# A nanobody at the edge of a CooT strand

Let's begin with an arginine. It sits in a loop of our target, just past the end of a strand, and it offers a binder both a positively charged side chain and a backbone available for hydrogen bonding. The target is a CooT family nickel-binding protein from Candidatus Bathyarchaeota archaeon, and the binder is a nanobody.

Here is the target: MCLLKVYLDDYGGRRLIATDVALIIREDDGFRVKLLEPNRDILLRKVTLQILDALNSLIVFKSSE

And here is the starting design: EVQVVESGGGLVQPGGSLRLSCAASGFSSGGGGFEVGWYRQAPGNQHERVAIITPGGGTKYPDSVKGRFTISRDNAKNTGYLQMNSLKSEDTAVYYCAASEAKFPYVEYWGQGTQVTVSS

Here is the predicted structure of the unmutated complex.
């Protein structure tokens, strides 16, 4: 099982938000990013999915402004 | 890098009180302070926001807890607090602290949650 790296693109460039991401759930106004350890959530608000790259196990979100 | 940890949950009788704490770390000095929110989730329900406090001290509450819950903060310790009074069985839930930097609101960091049970 390959765990995801999650990036956020904004005006200042692409930032790594989290590694070892086990699950991403779409919610009403964003995406809930669930890490495998330490079993914590990161909520990304006002973003859109830009890239899902299965070969490199990564996902990129872009801020909606 | 940013982490939040809740504490203060437990078992309390109806009408009782609890104070939850949210210790936050890893915020940058250039982030403009942090915003703290408290959410709760009972089994089978979605997360409900029960309080929010801005870096400037502004607060908002839903009607379900207004007058009973008070959020506060200690900026020197990067800690938020939720004072819960006049607790009801309906307040039973896992309570989560969520924090974001004021200048970078796109990313909100959540803790693992602390259980609050209101039962006789």
């Amino acid at each position: 099982m390959c765990l995801l790296k999650v990036y956020l693109d904004d005006y200042g460039g692409r930032r790594l938000i989290a590694t070892d991401v086990a699950l991403i759930i779409r919610e009403d106004d964003g995406f809930r990013v669930k890490l495998l350890e330490p079993n914590r959530d990161i909520l990304l608000r006002k973003v859109t999915l830009q890239i899902l790259d299965a070969l490199n196990s990564l996902i990129v979100f872009k801020s909606s402004e | 890098e940013v982490q939040v940890v809740e504490s203060g949950g437990g078992l309390v009788q109806p009408g009782g009180s609890l104070r939850l704490s949210c210790a936050a770390s890893g915020f940058s000095s250039g982030g403009g302070g942090f915003e703290v929110g408290w959410y709760r989730q009972a089994p089978g329900n979605q997360h409900e926001r029960v309080a929010i406090i801005t870096p400037g001290g502004g607060t908002k509450y839903p009607d379900s807890v207004k007058g009973r819950f008070t959020i506060s903060r200690d900026n020197a310790k990067n800690t938020g607090y939720l004072q819960m009074n006049s607790l009801k069985s309906e307040d039973t839930a896992v309570y989560y602290c969520a924090a974001s930097e004021a200048k970078f609101p796109y990313v909100e960091y959540w803790g693992q949650g602390t259980q609050v049970t209101v039962s006789s």

Every structure and binding outcome we discuss is computed rather than measured. Residues are numbered sequentially along each chain, not by an antibody scheme.

Our arginine is Arg45. The binder's CDR3 loop runs alongside the strand leading up to it, so that Tyr106, Glu108 and the framework residue Trp110 pair their backbones with the target's Arg45, Leu43 and Asp41, respectively. Glu108 also forms a salt bridge with Arg45, and the binder's framework Tyr39 hydrogen-bonds to it.

## F104N

We first replace the binder's Phe104, in CDR3, with asparagine, and predicted binding is stronger. The phenylalanine has no lasting contact with the target, whereas the asparagine hydrogen-bonds to the target's Arg15. A small amide that accepts a hydrogen bond probably suits this spot better than an unused aromatic ring. We carry F104N forward.

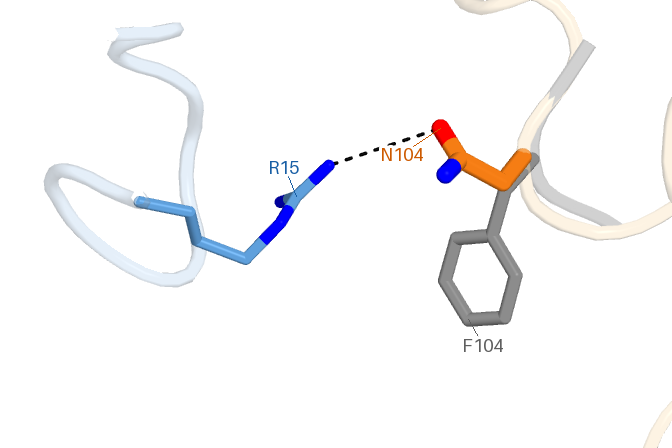
F104N beside the target's Arg15, with the old side chain in gray, the new one in orange and the target in blue. The close-ups each come from a single predicted structure, whose polar contacts are dashed; some don't hold up in repeat predictions, and the text doesn't count them.

## E108S

Now the binder's Glu108 becomes serine. Predicted affinity is far lower than for the best design so far. Glutamate pairs with the backbone of the target's Leu43 and reaches the charge of Arg45, but the serine variant cannot be placed reliably on the target. Serine is short and neutral, so losing the salt bridge is the likely cause.

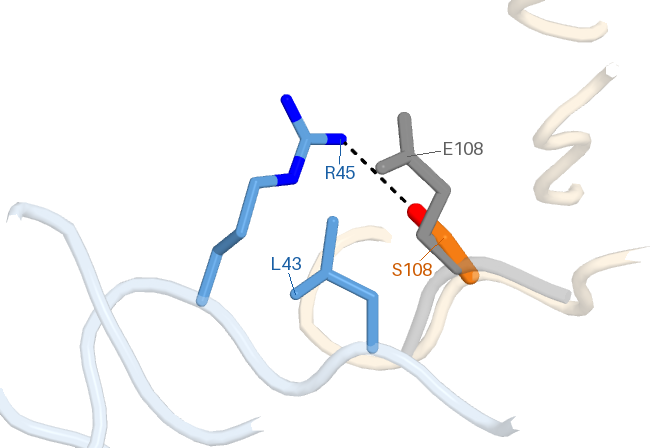
E108S with the target's Leu43 and Arg45.

## P105S, V107I and E108Y

This variant combines P105S, V107I and E108Y in CDR3, and the calculation strongly disfavors it. Beforehand, Pro105 only grazes the target's Arg45, Val107 rests against its Ile17 and Leu44, and Glu108 supplies the salt bridge. Afterward, we have no trustworthy complex to inspect. The missing negative charge is a reasonable suspect, though we cannot separate the three mutations.

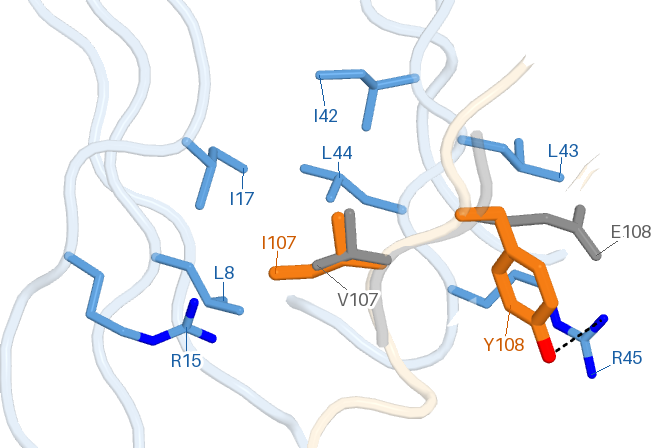
V107I and E108Y among target residues including Ile17, Leu43, Leu44 and Arg45.

## Y106T, E108W and Y109E

Taken together, Y106T, E108W and Y109E have a large negative predicted effect. In the best design so far, Tyr106 lies against the target's Leu8, Lys46, Val47 and Ser63, and Tyr109 covers its Ile42. The variant replaces both rings along with Glu108, and its position on the target becomes uncertain. A glutamate one residue farther along does not rescue this combination.

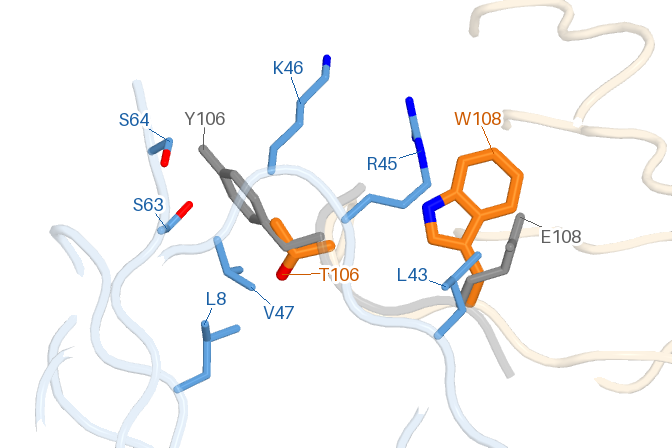
Y106T and E108W near target residues including Leu8, Leu43, Arg45 and Val47.

## V107R

What happens with V107R alone? Predicted binding is much weaker. The binder's valine meets a hydrophobic patch made by the target's Ile17 and Leu44, and with arginine no convincing bound arrangement emerges. Presumably a long, charged side chain is hard to accommodate against that nonpolar surface. Valine stays.

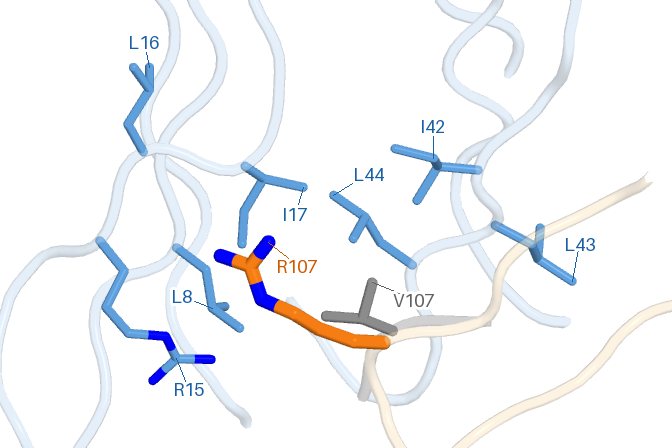
V107R laid onto the earlier design's pose, with target residues including Arg15, Ile17 and Leu44.

## Y106N

Changing the binder's Tyr106 to asparagine gives higher predicted affinity. The ring's contacts with the target's Leu8, Lys46, Val47 and Ser63 disappear, but the backbone pairing with Arg45 survives, and the new side chain adds its own hydrogen bond to the Arg45 backbone. It seems that a well-placed polar contact is worth more at this loop than broad aromatic coverage. Y106N joins F104N in the best design so far.

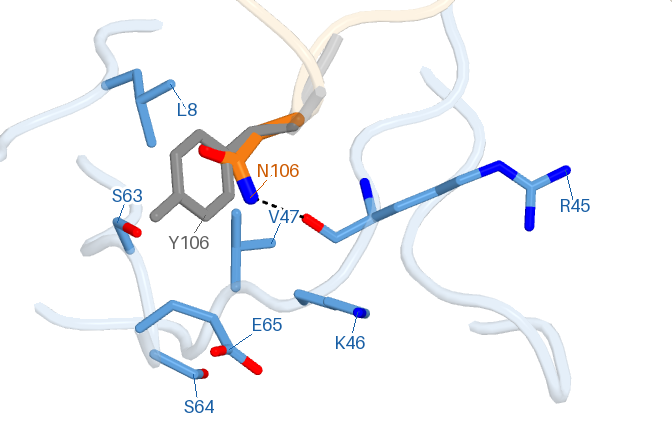
Y106N with target residues including Leu8, Arg45, Lys46, Val47 and Ser63.

## G30S, T59L and K60D

Here we have G30S in CDR1 with T59L and K60D in CDR2, and the variant is inferior by the score. None of these positions holds a contact with the target, before or after. The binder's Arg49 is no longer close to the target's Arg45, which should, if anything, ease repulsion. The contacts don't explain this result, and we set the variant aside.

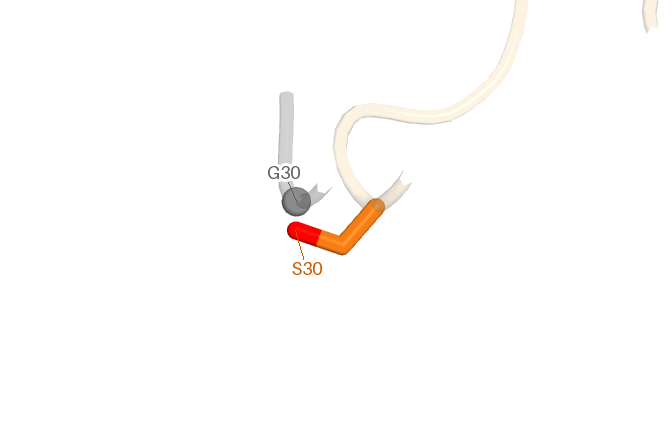
G30S, with no target residue near enough to be drawn.

## N104W, E108K and Y109I

Back in CDR3, N104W, E108K and Y109I together make predicted affinity much lower. They replace the side chains that engage the target's Arg15, Arg45 and Ile42, respectively, and the resulting model is too uncertain to show new contacts. Lysine would bring a positive charge where Arg45 had a negative partner. That is a plausible problem, but the other mutations may contribute.

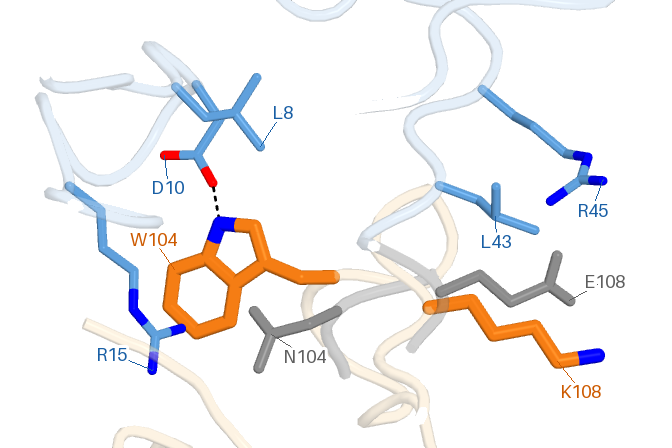
E108K and N104W with target residues including Arg15, Leu43 and Arg45.

## G30S, S100R and E101Q

Next, G30S in CDR1 comes with S100R and E101Q in CDR3, and the calculation favors the combination. Positions 30 and 101 have no persistent target contact in either form. Ser100 has none either, while Arg100 sits near the target's Arg45, a pairing of like charges that we would ordinarily expect to be costly.

Elsewhere, the binder's Asn106 gains a hydrogen bond to the backbone of the target's Lys46 and settles against Val47, and the binder's Arg49 is no longer near Arg45. The benefit may therefore be indirect, although this variant cannot assign it to any one mutation. We carry all three forward.

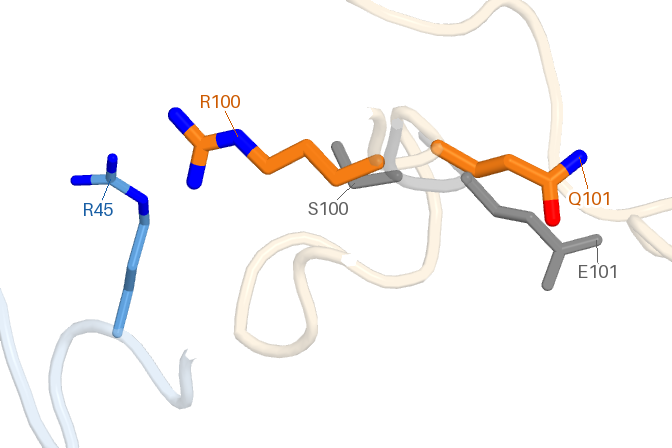
S100R and E101Q with the target's Arg45.

## N106I

With isoleucine in place of the binder's Asn106, the variant is far inferior by the score. The main chain still pairs with the target's Arg45, but the side-chain hydrogen bonds to the backbones of Arg45 and Lys46 are gone, as is the contact with Val47. Isoleucine is roughly similar in size, which suggests that the amide's chemistry and shape are what matter.

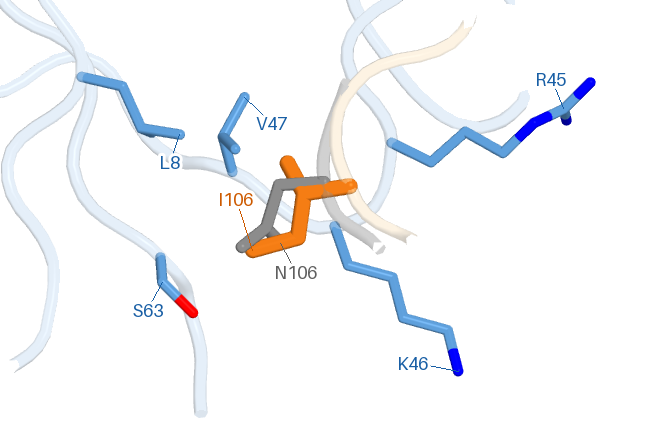
N106I with the target's Leu8, Arg45, Lys46, Val47 and Ser63.

## N104Q

N104Q lengthens the binder's side chain by one methylene group, and predicted binding is weaker. Where asparagine hydrogen-bonds to the target's Arg15, glutamine only brushes it. Both carry an amide, so the difference probably comes down to where that group is held. We keep asparagine.

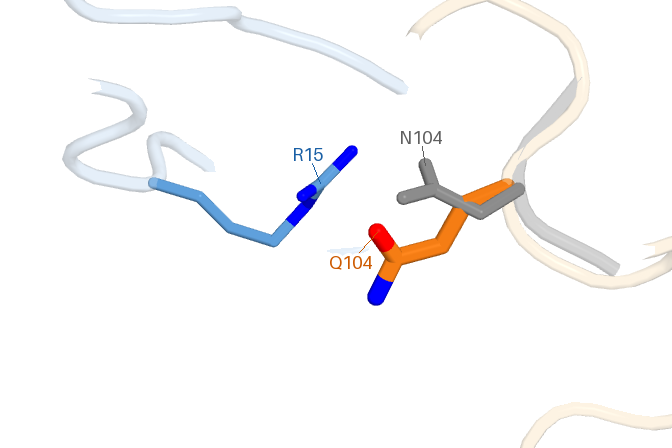
N104Q beside the target's Arg15.

## R100S

Returning the binder's Arg100 to serine has a negative predicted effect. The mutation removes a positive charge from the neighborhood of the target's Arg45, and serine makes no stable contact in its place. Because this is a single mutation, we can say that Arg100 helps the prediction in this design. Its contacts don't tell us why.

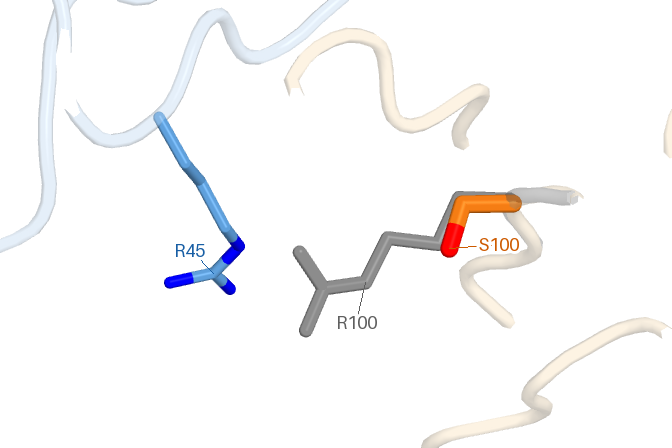
R100S with the target's Arg45.

## R100Y, N106W and E108V

When R100Y, N106W and E108V arrive together, predicted binding is far weaker. The binder gives up Arg100, the amide that bonds to the target's Arg45 and Lys46 backbones, and the carboxylate that meets the Arg45 side chain. No dependable complex is found. Single mutations at each of these positions have already hurt the prediction, so the blame may be shared.

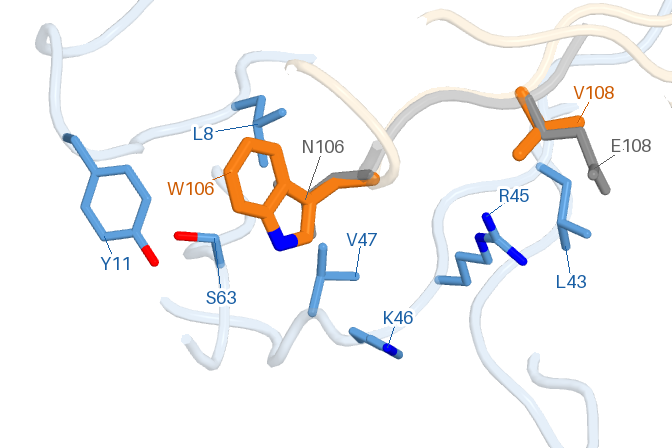
N106W and E108V with target residues including Leu43, Arg45, Lys46 and Val47.

## N106W, V107L and E108Y

Consider three adjacent mutations, N106W, V107L and E108Y. This variant is heavily disfavored by the calculation. Aromatic rings replace the polar side chains that engage the target's Arg45, and a larger residue replaces the valine facing its Ile17 and Leu44. We cannot say with confidence how the variant would sit. Lost polar contacts are a likely explanation, but none of the mutations is isolated here.

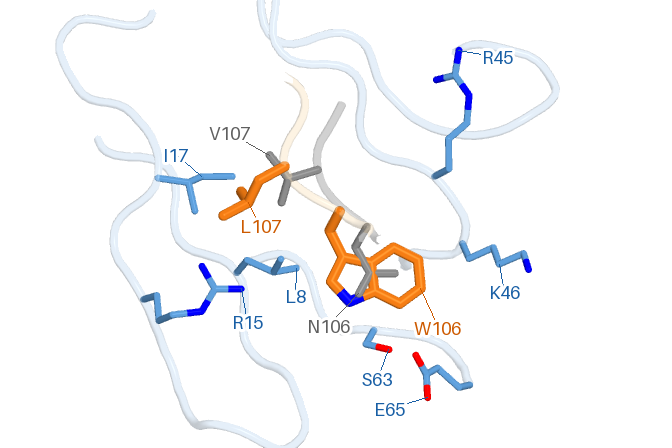
N106W and V107L with target residues including Leu8, Ile17, Arg45 and Lys46.

## N106R

Predicted affinity is lower when the binder's Asn106 becomes arginine. The backbone pairing with the target's Arg45 remains, and the long side chain leans on Arg45 and Ser63, hydrogen-bonds to the Ser64 backbone and forms a salt bridge with Glu65. In exchange, it loses asparagine's side-chain bonds to the Arg45 and Lys46 backbones and its contact with Val47. The new partners at the target's C-terminus may be too mobile to make up the difference.

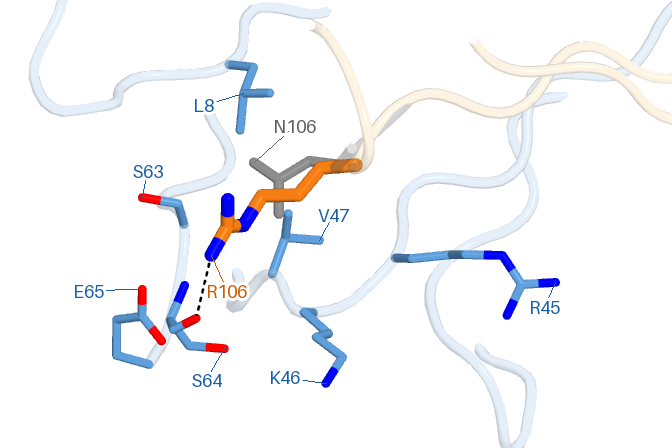
N106R with target residues including Arg45, Ser63, Ser64 and Glu65.

## V107L

On its own, V107L leaves predicted binding about the same. Leucine keeps the contact with the target's Ile17 and trades Leu44 for Leu8. Nearby, the binder's Asn106 now touches Leu8, and its Glu108 lies against Arg45. The patch apparently tolerates either aliphatic residue, which points toward the aromatic mutations in the earlier combination containing V107L. The best design so far retains valine.

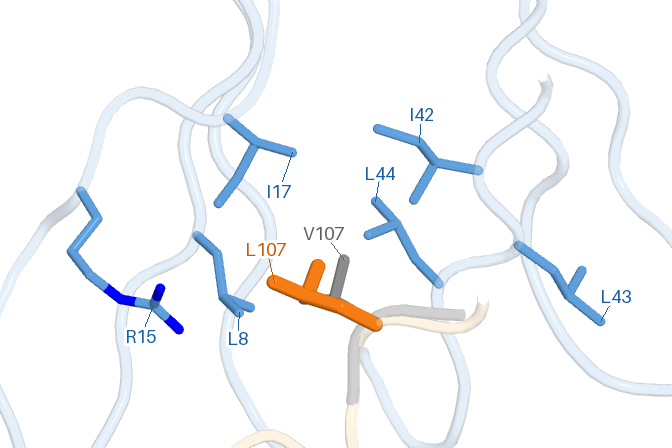
V107L with target residues including Leu8, Ile17 and Leu44.

## K60A, R100S and Q101E

Combining K60A in CDR2 with R100S and Q101E in CDR3 has a strongly negative predicted effect. Among these positions, only Arg100 has a steady target neighbor, Arg45, and none of the replacements has any. The drop is larger than with R100S alone, suggesting an added cost from K60A, Q101E or both. Direct contacts do not account for it.

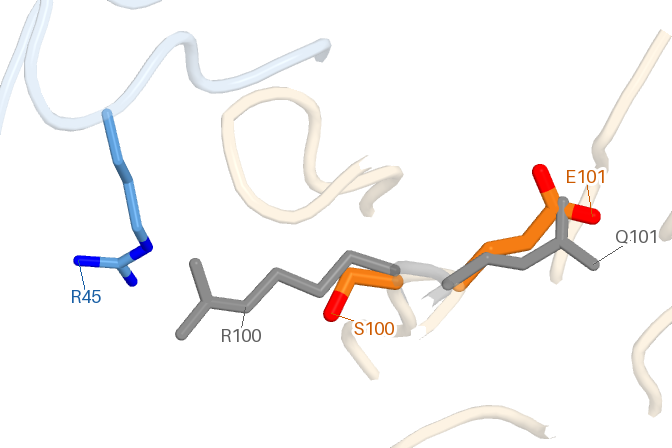
R100S and Q101E with the target's Arg45.

## The design with G30S, S100R, E101Q, F104N and Y106N

These five mutations make up the best design overall: EVQVVESGGGLVQPGGSLRLSCAASGFSSSGGGFEVGWYRQAPGNQHERVAIITPGGGTKYPDSVKGRFTISRDNAKNTGYLQMNSLKSEDTAVYYCAARQAKNPNVEYWGQGTQVTVSS

Its predicted binding is far stronger than that of the starting design, although confidence in the modelled interface is only moderate.

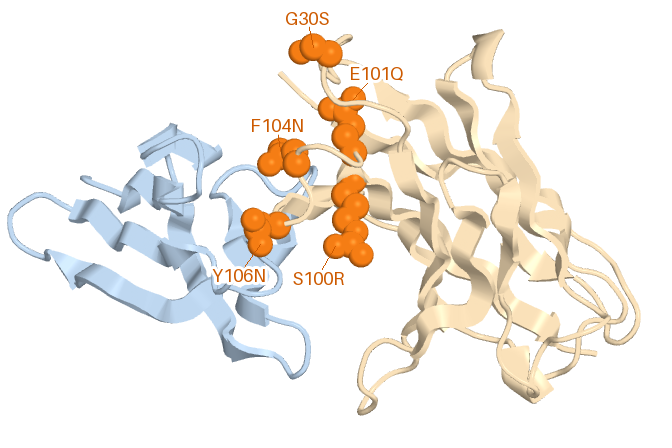
The whole final complex, with the target in pale blue, the binder in pale orange and the side chains that differ from the start as orange spheres.

## What this target wants from a binder

The predictions favor a binder that pairs its backbone at positions 106, 108 and 110 with the target's Arg45, Leu43 and Asp41. Around Arg45, they favor specific polar side chains: glutamate at 108 for the salt bridge, and asparagine at 106 for the loop backbone. At binder position 104, asparagine meets the target's Arg15 and is preferred to both phenylalanine and glutamine.

Hydrophobic residues supply much of the rest. Valine or leucine at binder position 107 suits the patch around the target's Ile17. The binder's Tyr109 covers Ile42, and its Trp110 lies against Arg32, Asp41 and Leu43, while its framework Tyr39 and Gln112 meet Arg45 and Asn39. None of those four is tested by a single mutation. The calculation also prefers arginine to serine at binder position 100, despite the nearby like charge.

As for what to avoid, the predictions argue against arginine at 107, against isoleucine or arginine at 106, and against giving up Glu108. Every variant lacking that partner for the target's Arg45 has much weaker predicted binding.